A phenylalanine on one of the target's strands sits between two helices of the binder, touched by both. The target is a CENP-V/GFA domain-containing protein from an Oceanospirillaceae bacterium, and the binder is a 74-residue miniprotein. Every structure and binding change here is computed, not measured in a lab.

Target sequence: MPNTQTISGSCLCGQVKYKATAVPLFQAHCHCDDCRKNCGSAFAALVFVPAESLNWQGETKTYSHKADSGHTMTKHFCSNCGSQLFGENDAKADRMHIKVGTLDDANWFHPQCNVWASSRLPSTAINPDVKDFATMPTPPSKNNILAS

Starting binder: GHPSDKERLENFLYIRRVIITQQYGSPEIGDKVAALLKKYRSAKEQRKAFIEELGFSEIEAKNTVAQARFFDPN

Predicted structure:
Amino acid sequence: MPNTQTISGSCLCGQVKYKATAVPLFQAHCHCDDCRKNCGSAFAALVFVPAESLNWQGETKTYSHKADSGHTMTKHFCSNCGSQLFGENDAKADRMHIKVGTLDDANWFHPQCNVWASSRLPSTAINPDVKDFATMPTPPSKNNILAS
Amino acid sequence: GHPSDKERLENFLYIRRVIITQQYGSPEIGDKVAALLKKYRSAKEQRKAFIEELGFSEIEAKNTVAQARFFDPN
Repeated sequence: MPNTQTISGSCLCGQVKYKATAVPLFQAHCHCDDCRKNCGSAFAALVFVPAESLNWQGETKTYSHKADSGHTMTKHFCSNCGSQLFGENDAKADRMHIKVGTLDDANWFHPQCNVWASSRLPSTAINPDVKDFATMPTPPSKNNILAS
Repeated sequence: GHPSDKERLENFLYIRRVIITQQYGSPEIGDKVAALLKKYRSAKEQRKAFIEELGFSEIEAKNTVAQARFFDPN
């Protein structure tokens, strides 16, 4: 049986509270510049869940911007305290990510890889047990590649 | 530098395997899931195979496909 779990958390002030009952789709550290600026941190710790599984109460605000890909990225943050909570990409509307720092219990979080490791700060410690990708581990563009 | 198509394919298959294996905690189940993902191309066929051949529930099959396709293009 898949490891469905109850994922819950809140912003710093507590007025936004969220819950998702889901199997985490992907867990990672992202070292890109946008993530560092969004979180005010050396990197973002992210867990992705099905968008339909994530529900919250309380007032969030959003900030949307175009990524280098041309896709619109939308960040959700608490209207009172500013805690960054969620993010989404209009090219991948079936999922959202949660900022790991807002989880009530983050002990289950284990990054499966580092993405955008080419932009990792020199001061950030390297965990040799976690795979680094310079950018993203996307497949080749050609449709005739072998599937797994 | 740009990774080669071979390196990109290897990275893609690597992370897909890590995601599946971490979810099921069993290399044996991970191997069976990977084999069915390779055998069937559409998400619909893959979900059906997970249900019929591995005994997954509808929700388990949907989640497994979503995990495996996380880095697939749209």

That phenylalanine is the target's Phe26. The binder meets it through helices 1 and 4, and its tail reaches the target's Lys92 and Pro139. All mutations are in the binder, and each mutant is made from and compared with the current lead, at first the starting design.

P3L and F50Y alter a loop proline and a phenylalanine in helix 3, neither in steady contact with the target. Can you say whether the pair raises predicted binding?

Result: It does, greatly, and this mutant becomes the current lead. Neither new side chain makes steady contact, but the pose shifts, and binder Gln23 and Phe70 gain hydrogen bonds to the target's backbone. The effect looks indirect and cannot be assigned to either mutation.

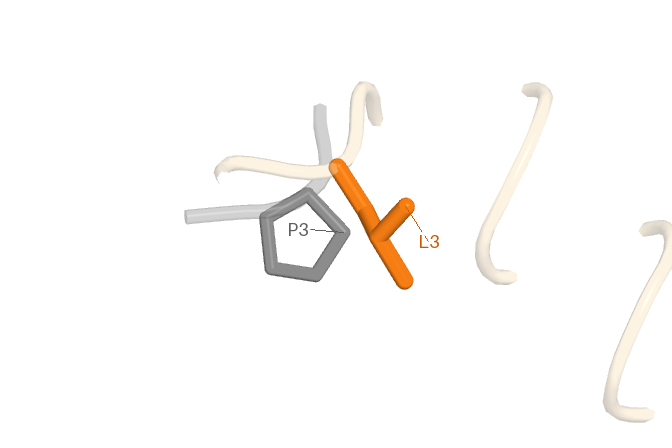
P3L, with no target residue near enough to draw; close-ups show old side chains in gray, new ones in orange and target residues in blue. In every panel, a dashed line is a polar contact in that particular model; a bond that most other predictions lack is treated as absent in the text.

F12L shrinks a helix 1 residue that rests against the target's Pro139, Ile145 and Leu146, while Q67M replaces a helix 4 glutamine touching target Leu25. Do they reduce predicted binding?

Result: Yes, sharply. In a shifted pose, Leu12 lies along target Pro137 to Pro139, away from Ile145 and Leu146, and Met67 touches target Val23 and Leu25. Leucine may be too small to span the ring's hydrophobic patch, though either mutation could be responsible.

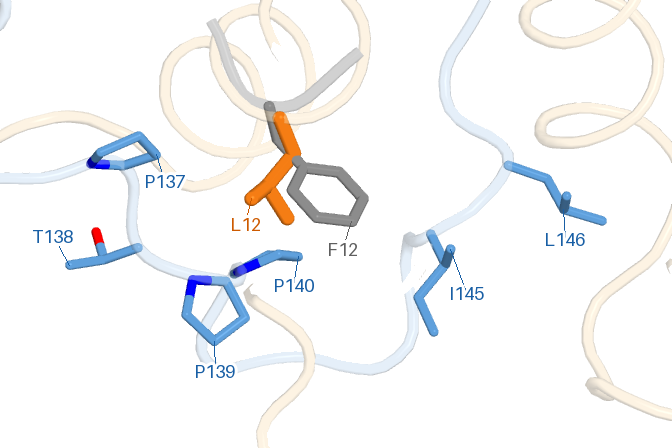
F12L beside target Pro139, Ile145 and Leu146.

V18D and Q23L both fall in helix 1. Val18 touches target Gln112, while Gln23 touches target Val23 and hydrogen-bonds to the backbone of target Asn3 and Pro24. Is binding predicted to get better or worse?

Result: Much worse, most likely. The mutant cannot be placed reliably on the target, so its contacts are unknown. Leucine cannot make glutamine's side-chain hydrogen bond, and aspartate puts a charge at a packing position; either might hurt.

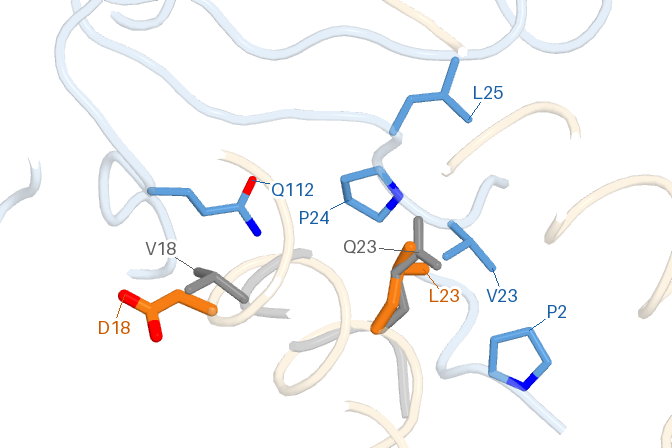
Q23L and V18D laid onto the current lead's pose, near target Val23, Pro24 and Gln112.

Y14V removes a ring that touches target Lys131. I15W enlarges a residue nestled among the target's Phe26, Gln112, Cys113, Phe133 and Pro137. Which better describes the prediction, a stronger binder or a weaker one?

Result: A far weaker one. The pose moves, Val14 meets target Phe133 instead, and Trp15 loses target Gln112 and Cys113. Tryptophan may be too bulky for this pocket, although the missing tyrosine could also matter.

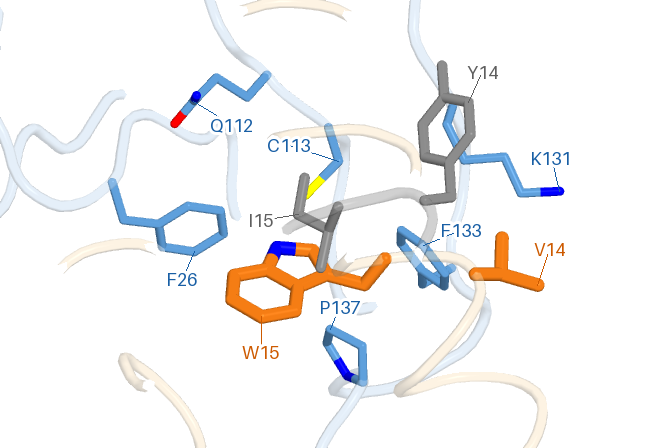
I15W and Y14V among target Phe26, Gln112, Lys131 and Phe133.

R16I replaces a helix 1 arginine that has no steady target contact. Would this mutant be expected to bind better or worse than the current lead?

Result: Better, so it becomes the current lead, keeping P3L and F50Y. Ile16 makes no steady contact either. Elsewhere, binder Gln22 gains a hydrogen bond to the backbone of target His110 and binder Asn63 meets target Val23, while binder Ile19 leaves target Phe26. Isoleucine may subtly reseat the helix, but the contacts give no direct explanation.

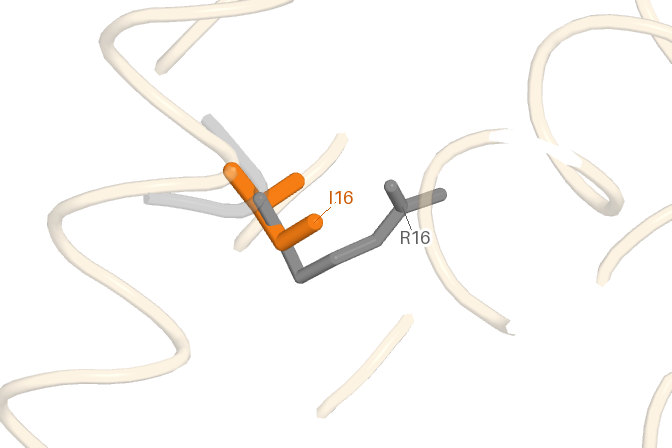
R16I, with no target residue close enough to show.

I19V shortens a residue lying against target Gln112, and A66G strips the methyl from a helix 4 alanine that grazes target Leu25. Can you say whether they raise predicted binding?

Result: They don't; they lower it greatly. Val19 still touches target Gln112 and Gly66 brushes target Arg95, but binder Gln22 loses its bond to target His110. Glycine may loosen helix 4, though its effect cannot be separated from the valine's.

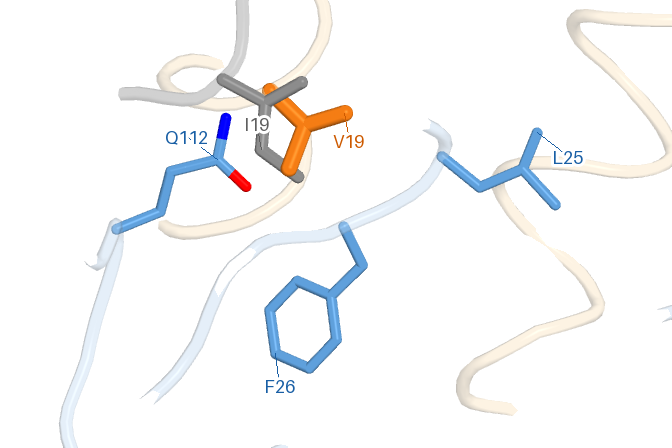
I19V near target Leu25, Phe26 and Gln112.

F71K puts lysine in place of a helix 4 ring that sits against the target's Phe26 and Pro137. Does it reduce predicted binding?

Result: Yes, severely. Lys71 finds no steady partner, the pose shifts, and neighboring binder Phe70 loses target Leu25. Aromatic and proline rings offer a nonpolar surface that probably suits phenylalanine far better than a flexible, charged chain.

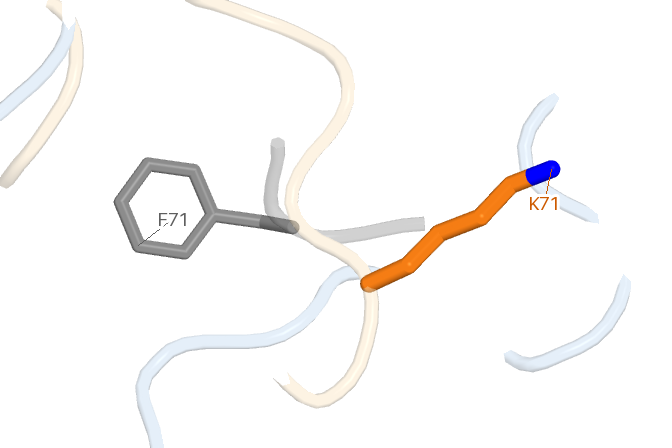
F71K, with the old binder laid onto the new pose and no target residue near enough to draw.

E60T and A68L both fall in helix 4. Glu60 touches target Met1 and hydrogen-bonds to its backbone, while Ala68 just brushes target Leu146. Does the predicted binding get worse or better?

Result: Worse by a wide margin, most likely. Thr60 only grazes target Met1, and Leu68 makes no steady contact. Threonine may be too short to keep the hydrogen bond, but the leucine could share the blame.

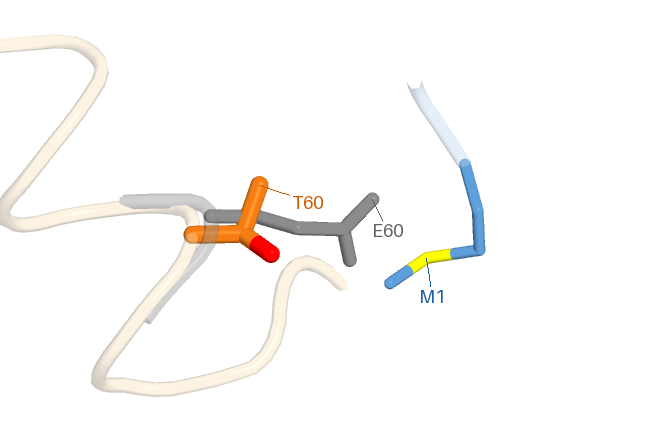
E60T beside target Met1, with the old binder laid onto the new pose.

R69K changes an arginine that hydrogen-bonds to the backbone of target Leu146. D72S changes a tail residue that touches the same leucine and hydrogen-bonds to target Asn144 and, through backbone, Lys92. Is this a stronger or a weaker binder in the prediction?

Result: A much weaker one. Lys69 merely skims target Arg95, and Ser72 has no steady contact. Together the mutations release these holds on the target's C-terminal stretch, suggesting that a similar charge or polarity cannot replace the original reach and geometry.

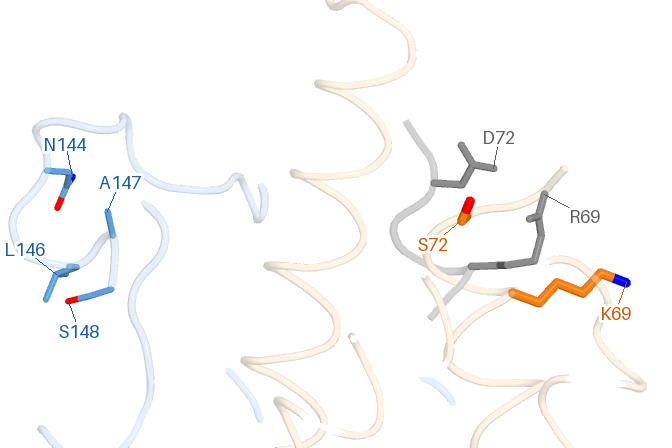
D72S and R69K near target Asn144 and Leu146.

A66M lengthens the alanine that lightly touches target Leu25. Would the mutant be expected to bind better or worse than the current lead?

Result: Worse. Met66 reaches the target's Pro50 and Asp94 and makes a backbone hydrogen bond with its Arg95, yet binder Gln22 and Asn63 lose their holds on target His110 and Val23. New local contacts apparently need not repay losses elsewhere. With the glycine mutant, this suggests alanine fits well here.

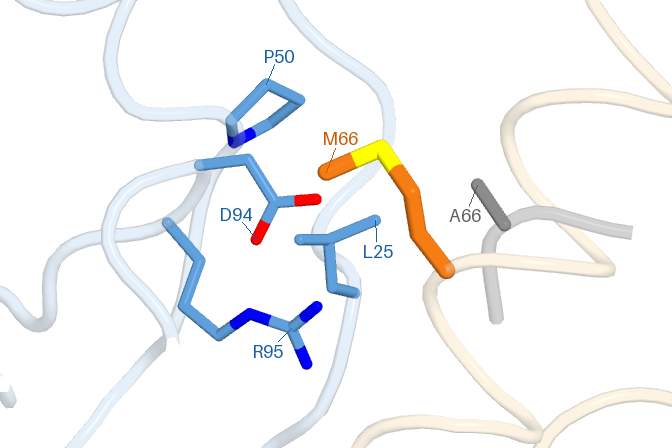
A66M among target Leu25, Pro50, Asp94 and Arg95.

L9H replaces a helix 1 leucine grazing target Pro140 and Ile145. F70Y adds a hydroxyl to a ring set against the target's Leu25, Phe26, Phe48 and Arg95, with a backbone hydrogen bond to the last. Can you say whether they raise predicted binding?

Result: They don't; it falls steeply. The pose shifts and His9 has no steady contact. Tyr70 loses target Leu25, and its backbone bond moves to target Lys92. The hydroxyl may sit badly in this largely hydrophobic pocket, but it is not tested alone.

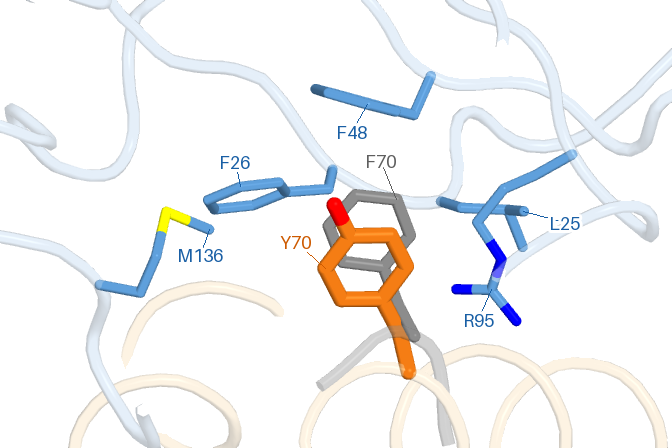
F70Y among target Leu25, Phe26, Phe48 and Arg95.

N63S shortens a helix 4 residue that leans on target Val23. Does it reduce predicted binding?

Result: Yes, substantially. Ser63 still touches that valine, but the pose shifts, and binder Asp5 and Arg8 leave target Pro140. Asparagine may help set the binder's angle, though the local contacts do not explain so large a loss.

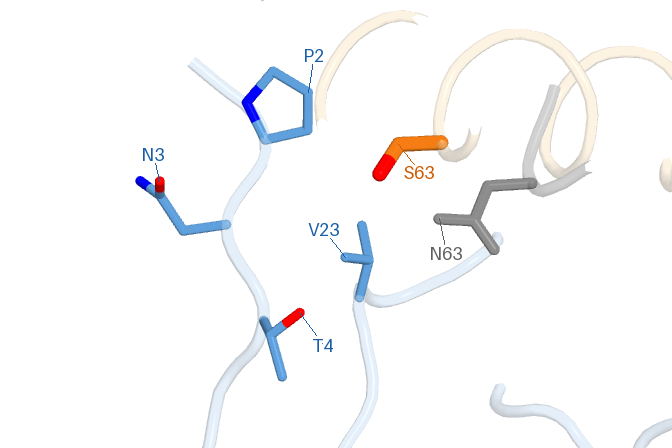
N63S near target Asn3 and Val23.

Q22S alters the helix 1 glutamine that touches target Gln112 and hydrogen-bonds to the backbone of target His110. Do you expect the prediction to get worse or better?

Result: Far worse, most likely. Ser22 stays against target Gln112, but the hydrogen bond disappears and the pose moves. Serine is polar too, yet probably too short to reach that backbone.

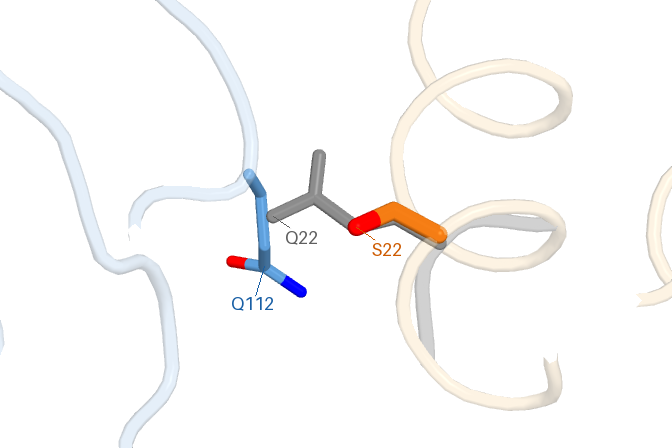
Q22S beside target Gln112, with the old binder laid onto the new pose.

F12N puts a small amide in place of the ring lying against target Pro139, Ile145 and Leu146. Which better describes the modelled mutant, a stronger binder or a weaker one?

Result: A weaker one. In a shifted pose, Asn12 only brushes target Thr138. Like leucine earlier, it fails to reach target Ile145 and Leu146, which suggests this patch needs a large hydrophobic side chain.

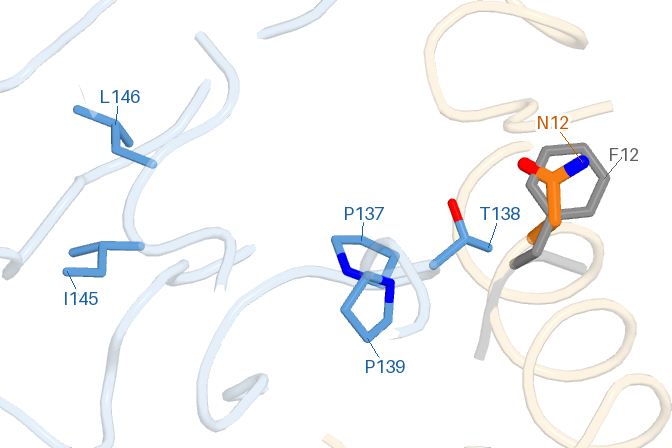
F12N near target Thr138, Pro139, Ile145 and Leu146.

R8I replaces a helix 1 arginine resting on target Pro140, and P73A replaces a tail proline touching target Pro139, Ser141 and Asn144. Would you expect better or worse predicted binding than the current lead's?

Result: Worse. Ile8 meets target Thr138 instead, and Ala73 has no steady contact. Proline may both stiffen the tail and fit against the target's loop, but either mutation could account for the decline.

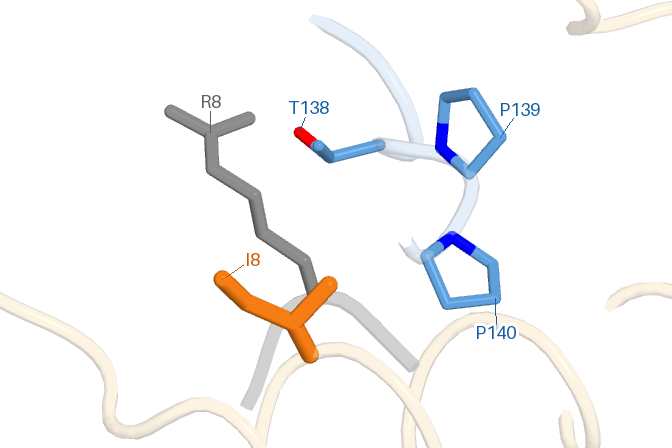
R8I beside target Thr138, Pro139 and Pro140.

L9Y puts an aromatic ring where leucine lightly touches target Pro140 and Ile145. Can you say whether it raises predicted binding?

Result: It doesn't; predicted binding is about flat, and the current lead stays. Tyr9 settles against target Ile145, while binder Pro73 loses target Asn144. This peripheral position seems to have room for a ring without profiting from it.

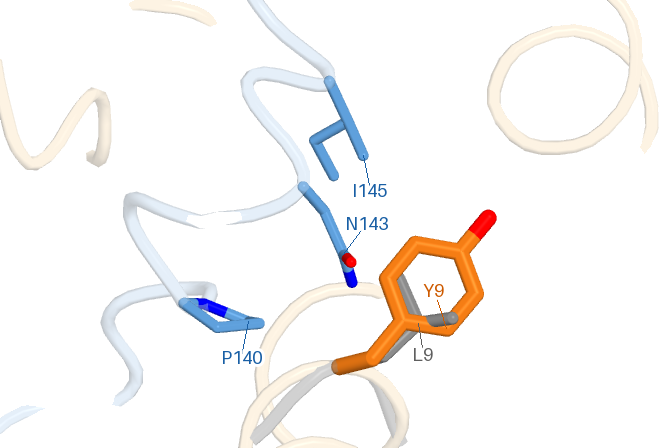
L9Y near target Pro140, Asn143 and Ile145.

E60W replaces the glutamate that touches target Met1 and hydrogen-bonds to its backbone. Does it reduce predicted binding?

Result: Yes, greatly. Trp60 lies against target Met1 and Pro2, but the hydrogen bond is gone, as it was with threonine. Extra surface seems a poor substitute for a carboxylate at the target's N-terminus.

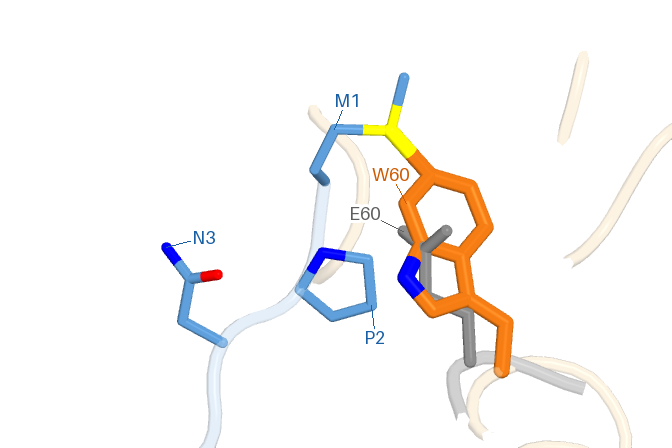
E60W beside target Met1, Pro2 and Asn3.

I19F enlarges the residue touching target Gln112, and A66P puts proline where alanine skims target Leu25. Is binding predicted to get worse or better?

Result: Much worse, most likely, and no dependable pose emerges. Proline lacks the backbone hydrogen a helix needs and may distort helix 4, while phenylalanine may crowd the interface. Neither explanation is tested separately.

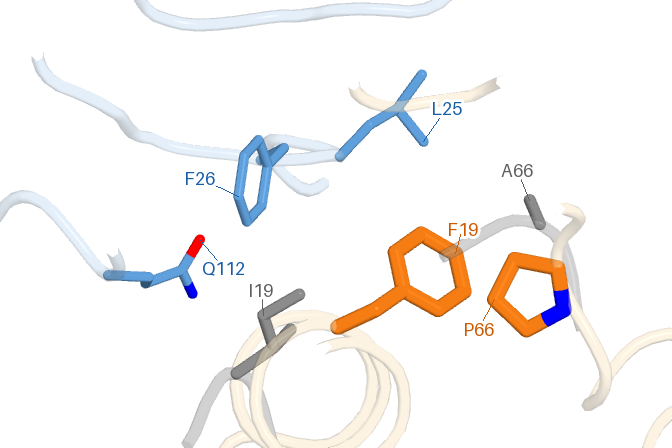
I19F and A66P, with target Leu25, Phe26 and Gln112.

The best design overall carries P3L, F50Y and R16I. It is predicted to bind far better than the start, with a confidently modelled interface.

Final binder: GHLSDKERLENFLYIIRVIITQQYGSPEIGDKVAALLKKYRSAKEQRKAYIEELGFSEIEAKNTVAQARFFDPN

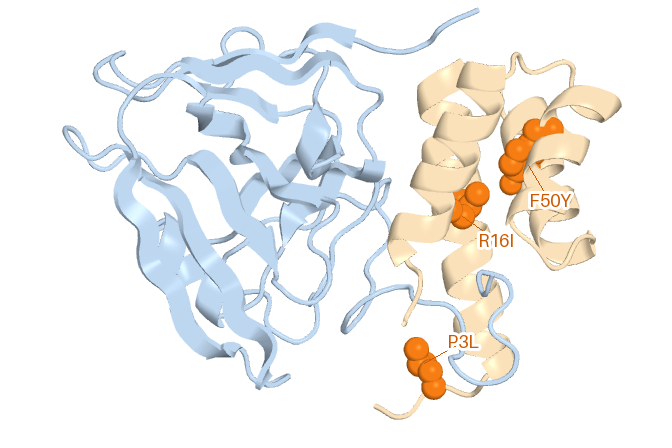
The whole final complex, with the target in pale blue, the binder in pale orange and side chains that differ from the start as orange spheres.

For this target, the predictions favor a hydrophobic center around its Phe26, supplied by a compact, branched Ile15 and the rings of Phe70 and Phe71 on the binder. They also favor a large hydrophobe, binder Phe12, against target Pro139, Ile145 and Leu146. The preferences at positions 15 and 70 rest on paired mutations and are less certain.

Around that center, the predictions favor polar side chains with enough reach: binder Gln22 for the backbone of target His110, Glu60 for target Met1, Asn63 beside target Val23 and, judged only as a pair, Arg69 and Asp72 for target Leu146 and Asn144. Binder position 66 does best as alanine, while position 9 accepts leucine or tyrosine.

The predictions disfavor shortening those polar side chains, putting charge at binder position 71, or adding bulk merely to gain contacts. The favorable mutations all lie at positions without steady target contact, so such positions are worth exploring while the interface residues are kept.